Mutating a nanobody against an archaeal 2-hydroxyacyl-CoA dehydratase

The target was an archaeal 2-hydroxyacyl-CoA dehydratase, or possibly one domain of it.

Target sequence: MAERLLPSDDPVAEQVLEWTIQRDSQDVRQLMRWLERSDGRKDRMTLLARANDLIEEIHHAMRRLDELR

Starting nanobody, numbered sequentially along the chain: ELQLVESGGGLVQAGGSLTVSCAASGRTISIYAMGWSRQAPGKERELVAVILLSGSTNNADTVKGRFTISRDNAKNTLYLQMNSLKPEDTAMYYCAAFDFGEEVKVYWGQGTQVTVSG

The two are predicted to dock like this:
């Protein structure tokens, strides 16, 4: 049976959004460490593109958190 | 339209292992963050594991090192591998999909019972 959104779901969704921010921030930090030590343009651009994707996800999660609070 | 059906629960001895599954239909799970929550009698529901769109995972401290969430997008199925089970892991385990699009929506399954004796 498909489930519907219930008011009591907000605390769970809020925790997932917080975990997203925390994890993505850690991953960005690690990507920056790898970027700092990399030598090639292709590798550097790949790492930077991934970091940008994660930063966008953090931004999106913060907006969704604002909607719940 | 998204439907989630858990399975694989059962009775297991303390120290044992069990895998619960969540089969999804109606939509591909690849577009959602997915998670497992549990609720034991007399306790509040607890989010125990999540797998994010990025593929990164996070676990509650109470199960860290023992539970592993994973998903198989080709089979449209979410998994929770539970090792080193303790009696306090006894609970109804619920699969969840988190839609973080324009508005936050959560889809829940009906749950599968895990009982750890011991």

All structures and binding effects here were computed, not measured, and may be mistaken.

The first mutant was Phe98Arg, in the nanobody's CDR3, where the phenylalanine lay against Val12, Ala13 and Val16 on a target helix. It ranked lower than the starting design, which remained the incumbent. The mutant could not be placed reliably on the target, probably because these small nonpolar residues offered nothing to compensate for burying a charge.

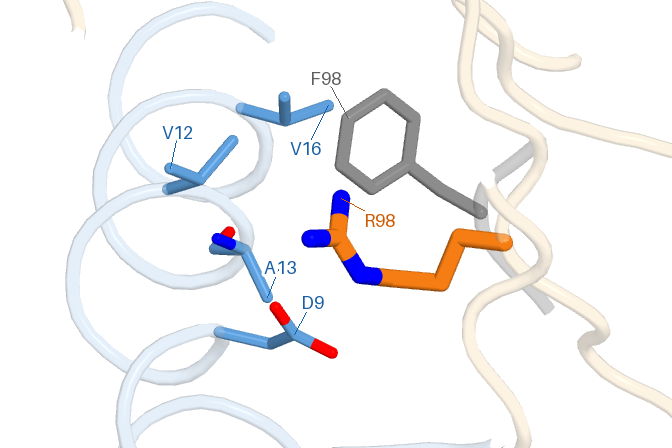
Phe98Arg laid onto the earlier pose near target Asp9, Val12, Ala13 and Val16, with the old side chain gray, the new one orange and target residues blue. Here and below, any dashes link polar atoms that lie close in one sampled model; the discussion ignores those that don't recur across predictions.

Phe98Gly removed the same ring from target Val12, Ala13 and Val16 and left no side chain. This also ranked lower, again without a dependable bound structure. Since glycine adds no charge, losing the ring's hydrophobic surface was a likely cost in both mutants.

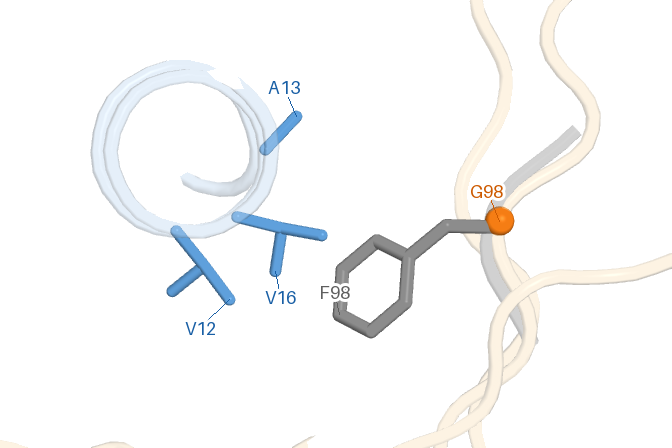
Phe98Gly laid onto the earlier pose, with target Val12, Ala13 and Val16.

In CDR2, Val50Leu lengthened a side chain that touched target Val16 and Trp19. The ranking hardly moved, and valine stayed. Leucine kept both partners. Nanobody Leu47 gained contact with Val16, and Asn58 and Ala60 with Trp19, but contacts with target Asp9 and Ala13 were lost, so the changes may have cancelled out.

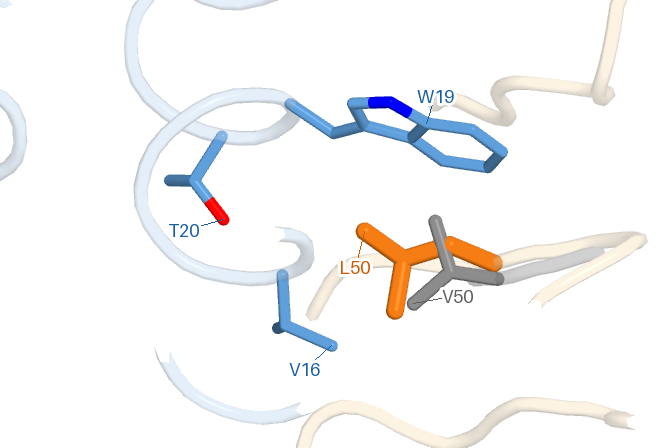
Val50Leu with target Val16, Trp19 and Thr20.

Ser54Val + Asn59Phe changed two CDR2 residues, a serine with no consistent partner and an asparagine that only grazed target Trp19. The pair ranked about level with the incumbent and was dropped. Val54 met target Glu57 and made a backbone hydrogen bond to Arg50, while Phe59 stayed peripheral. Other contacts formed nearby, but nanobody Gly101 lost its bond to target Arg64. Extending the footprint brought no clear net benefit.

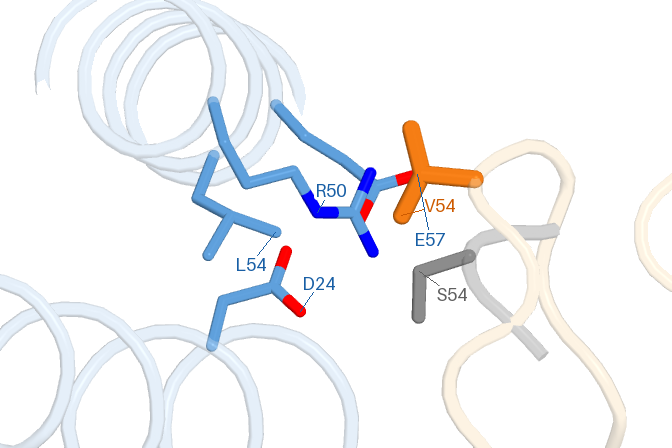
Ser54Val with target Asp24, Arg50, Leu54 and Glu57.

Asn59Trp + Gly101Ser replaced that same asparagine beside target Trp19, along with the CDR3 glycine whose backbone bonded to target Arg64. This mutant ranked higher and became the incumbent. Neither new residue made much contact: Trp59 brushed Trp19, and Ser101 skimmed target His60 and Arg64. However, the backbones of nanobody Phe100 and Glu102 now hydrogen bonded to Arg64, and Leu47 reached target Val16. The gain may have come from a resettled CDR3, though neither mutation was tested alone and neither could take the credit.

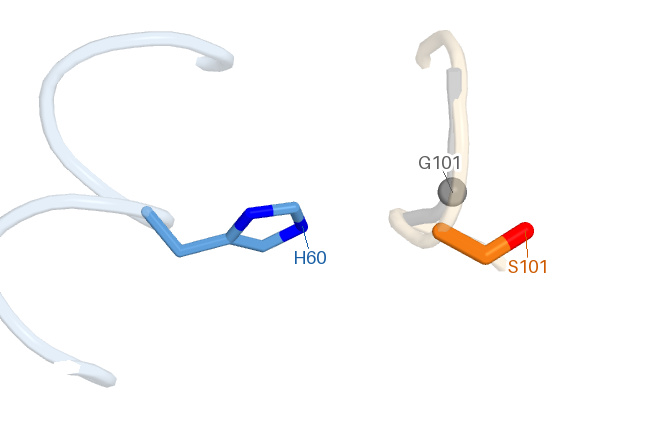
Gly101Ser with target His60.

Val104Gly stripped away a CDR3 side chain that rested against target Arg64 and Leu68. It ranked far lower than the new incumbent, and no trustworthy pose emerged. Valine probably supplied a useful nonpolar contact with the leucine and the arginine's hydrocarbon stem, and glycine may also have loosened the loop.

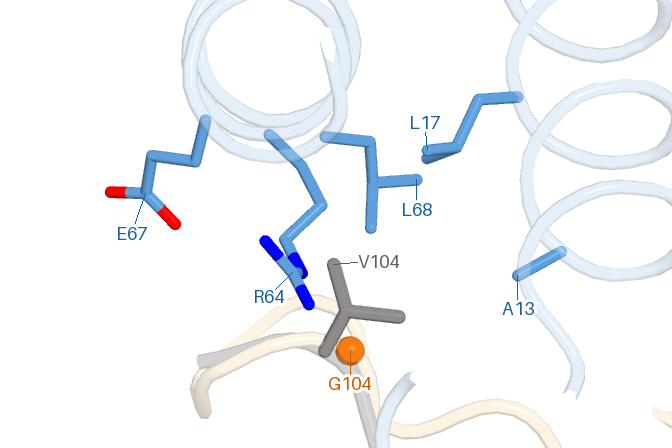
Val104Gly with target Ala13, Leu17, Arg64, Glu67 and Leu68.

Next came Ser56Ile in CDR2. In the incumbent, this serine sat against target Arg23 and hydrogen bonded to both Arg23 and Asp27. The mutant ranked lower, with a placement too uncertain to read contacts from. Isoleucine is bulkier and has no hydroxyl, so it presumably suited this charged stretch of helix less well.

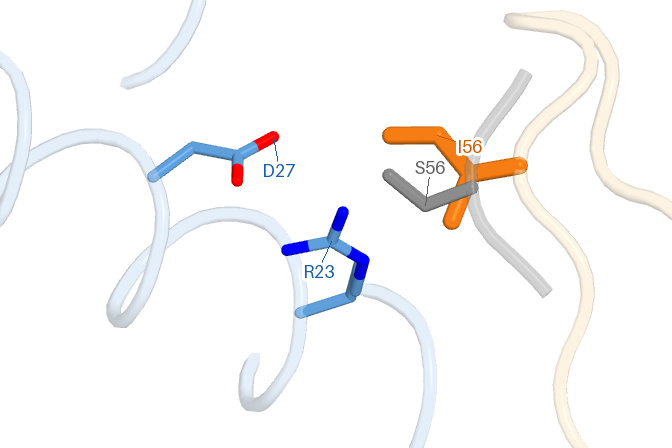
Ser56Ile with target Arg23 and Asp27.

Phe100Arg altered a CDR3 residue that contacted target Val16, Leu17 and Arg64 while its backbone bonded to His60 and Arg64. The result ranked far lower. No reliable complex was predicted, but the chemistry suggested two costs: the valine and leucine lost their aromatic cover, and a positive charge arrived beside Arg64.

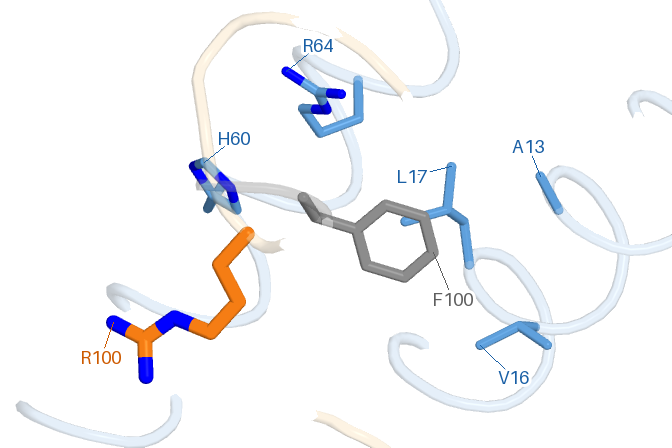
Phe100Arg with target Ala13, Val16, Leu17, His60 and Arg64.

With Asn58Gly, CDR2 gave up a side chain that leaned on target Trp19. The ranking was essentially unchanged, so the incumbent stood. Glycine had only glancing contact with Trp19 and Arg23, and nanobody Leu47 came away from target Val16. Asparagine had apparently been contributing little.

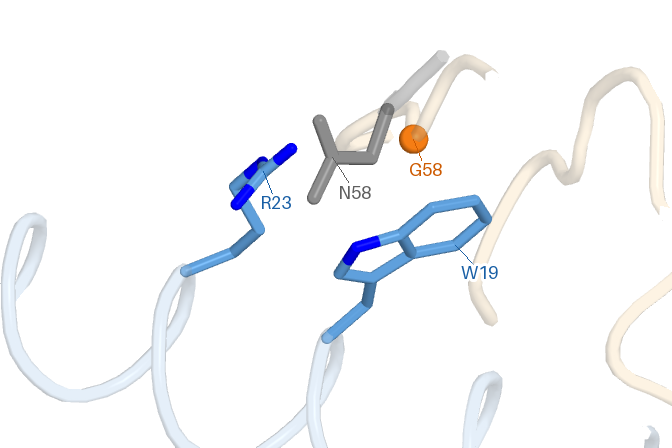
Asn58Gly with target Trp19 and Arg23.

Val106Asn put an amide in place of the CDR3 valine lying against target Asp9. This one ranked far lower and had no well-defined position on the target. Although asparagine can hydrogen bond to aspartate, the site seemed to prefer a compact nonpolar group. Valine's branched shape might also have supported the base of the loop.

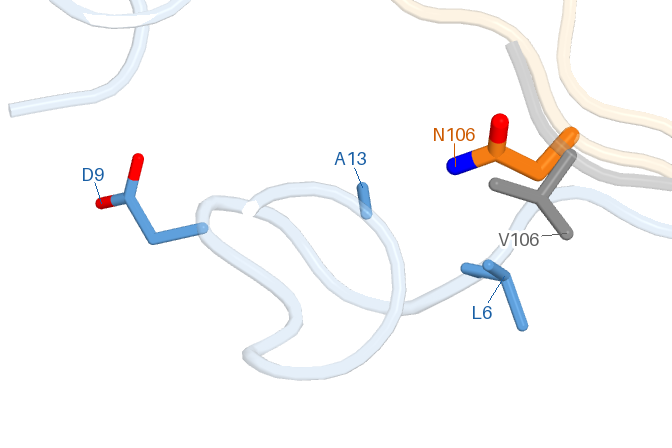
Val106Asn with target Leu6, Asp9 and Ala13.

Asn58Val returned to the CDR2 asparagine next to target Trp19. It ranked higher and was carried forward with Trp59 and Ser101. Valine kept the Trp19 contact and added one with target Arg23. Because glycine had made no real difference, the benefit probably came from fitting a small hydrophobic group against the indole ring and the arginine's stem, more than from removing the amide.

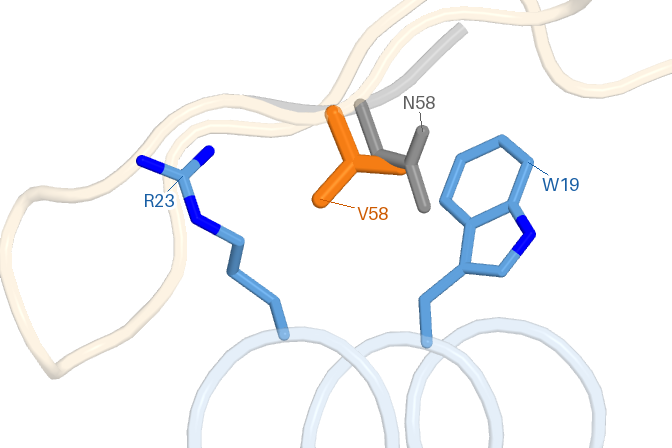
Asn58Val with target Trp19 and Arg23.

Also in CDR2, Leu52Lys replaced a leucine nestled against target Thr20 and Arg23. The lysine mutant ranked far lower, and its bound arrangement could not be settled. A positive charge near Arg23, together with the loss of leucine's branched nonpolar surface, was a plausible cause.

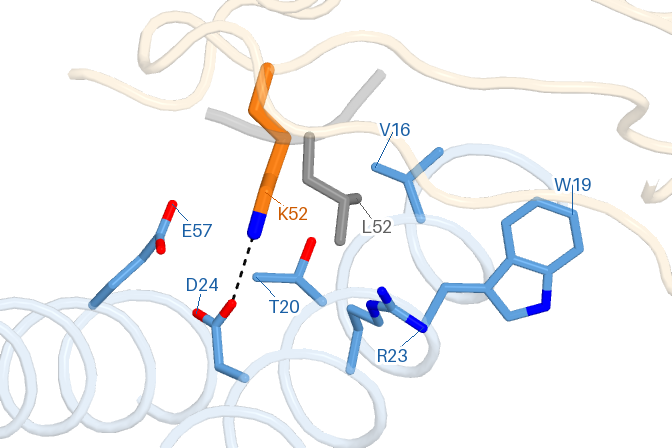
Leu52Lys with target Val16, Trp19, Thr20, Arg23, Asp24 and Glu57.

Val104Gln offered target Arg64 and Leu68 a longer, polar neighbor in place of the CDR3 valine. Against the incumbent, it ranked far lower. Glutamine found no lasting contact with the target. Taken with the glycine mutant, this suggested that position 104 needed valine's nonpolar character or compact shape, and that simply having a side chain was not enough.

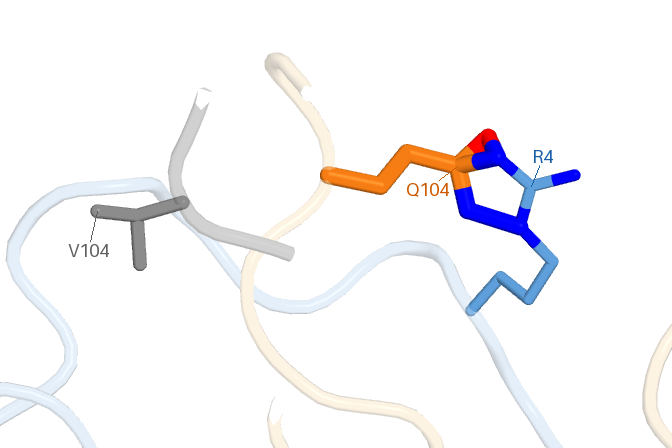
Val104Gln with target Arg4, the earlier nanobody laid onto the new pose.

Ala33Thr enlarged a CDR1 residue that was just within reach of target Val16. It ranked higher, and the incumbent took on Thr33. The threonine still only brushed Val16, and nanobody Val50 lost its own contact with that residue, so the contacts did not explain the gain.

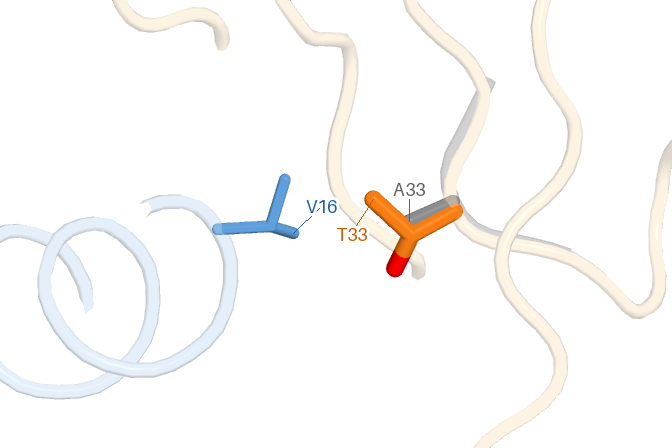
Ala33Thr with target Val16.

Val106Tyr placed a large aromatic residue where the CDR3 valine met target Asp9. A lower ranking followed. Tyrosine hydrogen bonded to target Asp10 and touched Ala13, and nanobody Ala60 reached target Trp19. Meanwhile, nanobody Phe98 lost Ala13 and Trp108 lost target Val12. The new ring seemed to make its contacts at the expense of its neighbors' packing.

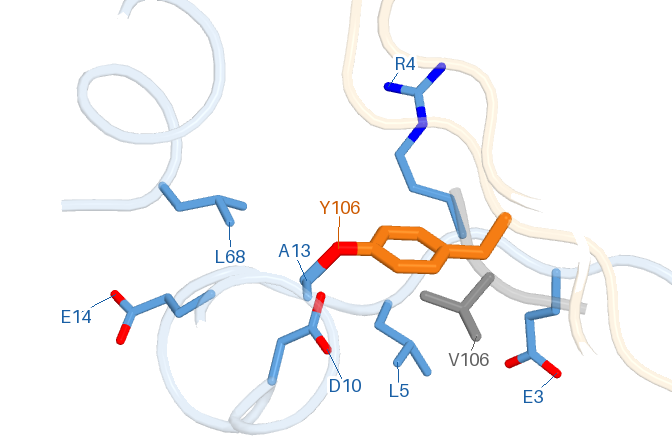
Val106Tyr with target Glu3, Arg4, Leu5, Asp10, Ala13, Glu14 and Leu68.

Glu102Ile + Glu103Gln neutralized two CDR3 glutamates, both in marginal contact with target Arg64 and Glu67. The mutant roughly tied with the incumbent, and the glutamates were retained. Ile102 made a backbone hydrogen bond to Arg64, while Gln103 remained at the fringe. These charges appeared to matter little as a pair, perhaps because they were mostly exposed to solvent.

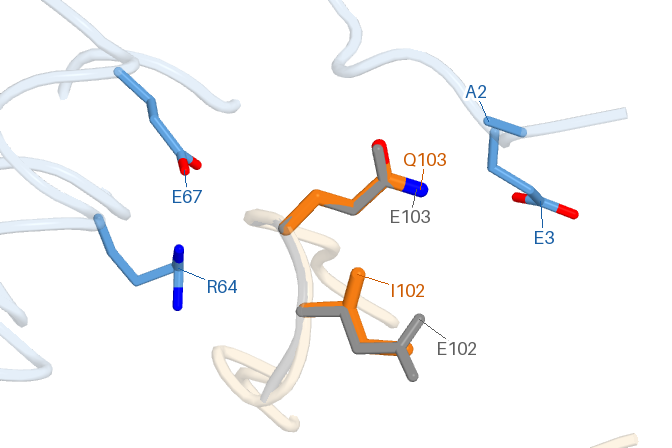
Glu102Ile + Glu103Gln with target Ala2, Glu3, Arg64 and Glu67.

Ser56Arg swapped out the CDR2 serine, which at this stage touched target Arg23 and hydrogen bonded to Asp27. It ranked far lower. The arginine did form a salt bridge with Asp27, but it also lay against the like-charged Arg23, and nanobody Thr57 lost its backbone bond to that residue. Repulsion and crowding probably outweighed both the salt bridge and a regained bond from the nanobody's Glu102 backbone to target Arg64. As with isoleucine, a larger residue did not match serine here.

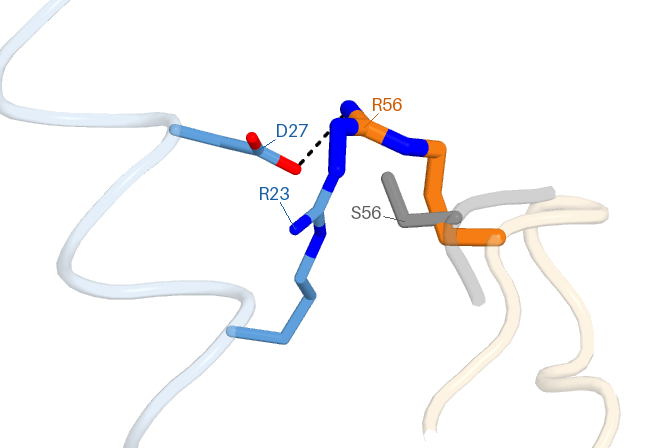
Ser56Arg with target Arg23 and Asp27.

Val58Trp introduced an indole where the CDR2 valine contacted target Trp19 and Arg23. This mutant also ranked far lower. Tryptophan kept Trp19 but not Arg23, and although nanobody Val50 regained target Val16, the hydrogen bonds from Ser56 to target Asp27 and from Thr57 to Arg23 disappeared. The ring was likely too big to let this part of the loop sit close to the helix.

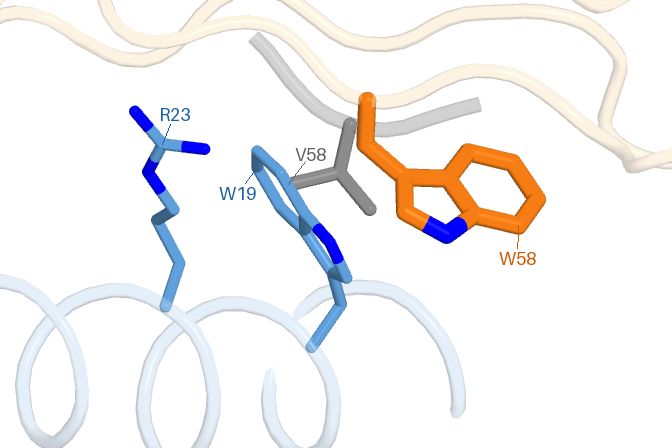
Val58Trp with target Trp19 and Arg23.

Phe98Val substituted a smaller hydrophobic group for the CDR3 ring spanning target Val12, Ala13 and Val16. It ranked far lower than the incumbent. Valine scarcely reached Ala13 and Val16, and nanobody Phe100 lost its backbone bond to target His60 and its packing against Arg64. New contacts from nanobody Thr33 to Val16 and from Val106 to Val12 did not compensate. With arginine and glycine also ranking lower, the ring itself seemed important, perhaps for seating the rest of CDR3 as well.

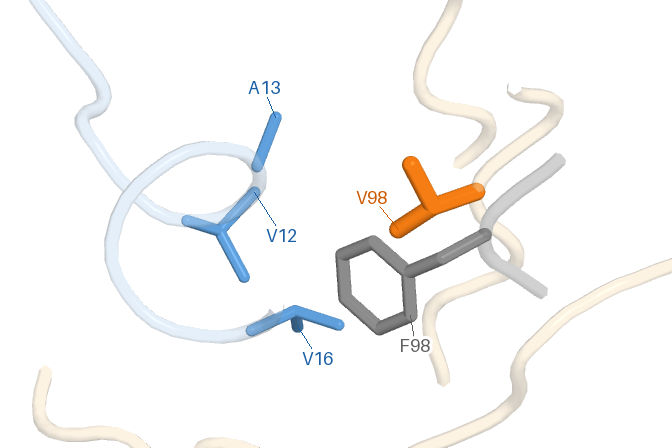
Phe98Val with target Val12, Ala13 and Val16.

The best design overall carried Ala33Thr + Asn58Val + Asn59Trp + Gly101Ser. It ranked far higher than the start, and its interface was predicted with moderate confidence.

Final nanobody sequence: ELQLVESGGGLVQAGGSLTVSCAASGRTISIYTMGWSRQAPGKERELVAVILLSGSTVWADTVKGRFTISRDNAKNTLYLQMNSLKPEDTAMYYCAAFDFSEEVKVYWGQGTQVTVSG

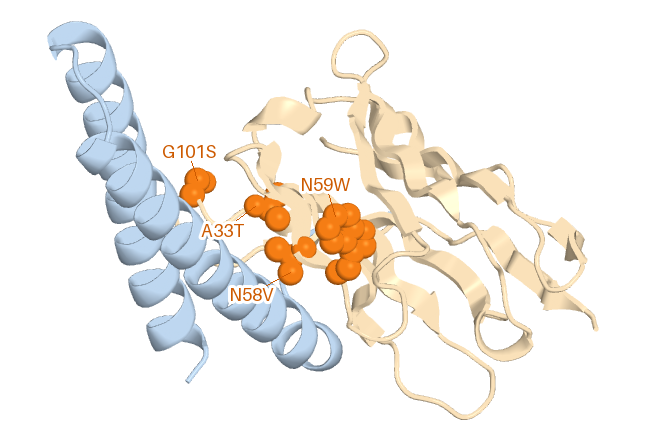
The whole final complex, with the target pale blue, the nanobody pale orange and side chains that differ from the start as orange spheres.

The predictions favored a nanobody that covered the target's helical surface with well-fitted nonpolar side chains. In CDR3, that meant phenylalanines at 98 and 100 over target Val12, Ala13, Val16 and Leu17, with compact valines at 104, against Arg64 and Leu68, and at 106, against Asp9. Backbone hydrogen bonds tied Phe100 to target His60 and Arg64, and Ser101 to His60. Framework Leu47 and Trp108 also contributed contacts but were never varied.

In CDR2, the predictions preferred leucine at 52 against target Thr20 and Arg23, a small hydrophobic residue at 58 against Trp19 and Arg23, and a small hydrogen-bonding residue at 56 beside Asp27, leaving the Thr57 backbone free to bond to Arg23. Position 50 accepted valine or leucine. Thr33 and the Trp59 and Ser101 pair were favored for less clear reasons. The things to avoid, for predicted binding, were positive charges at 52, 56, 98 or 100, extra bulk at 56, 58 or 106, polar replacements for the two CDR3 valines, and smaller side chains at 98 or 104.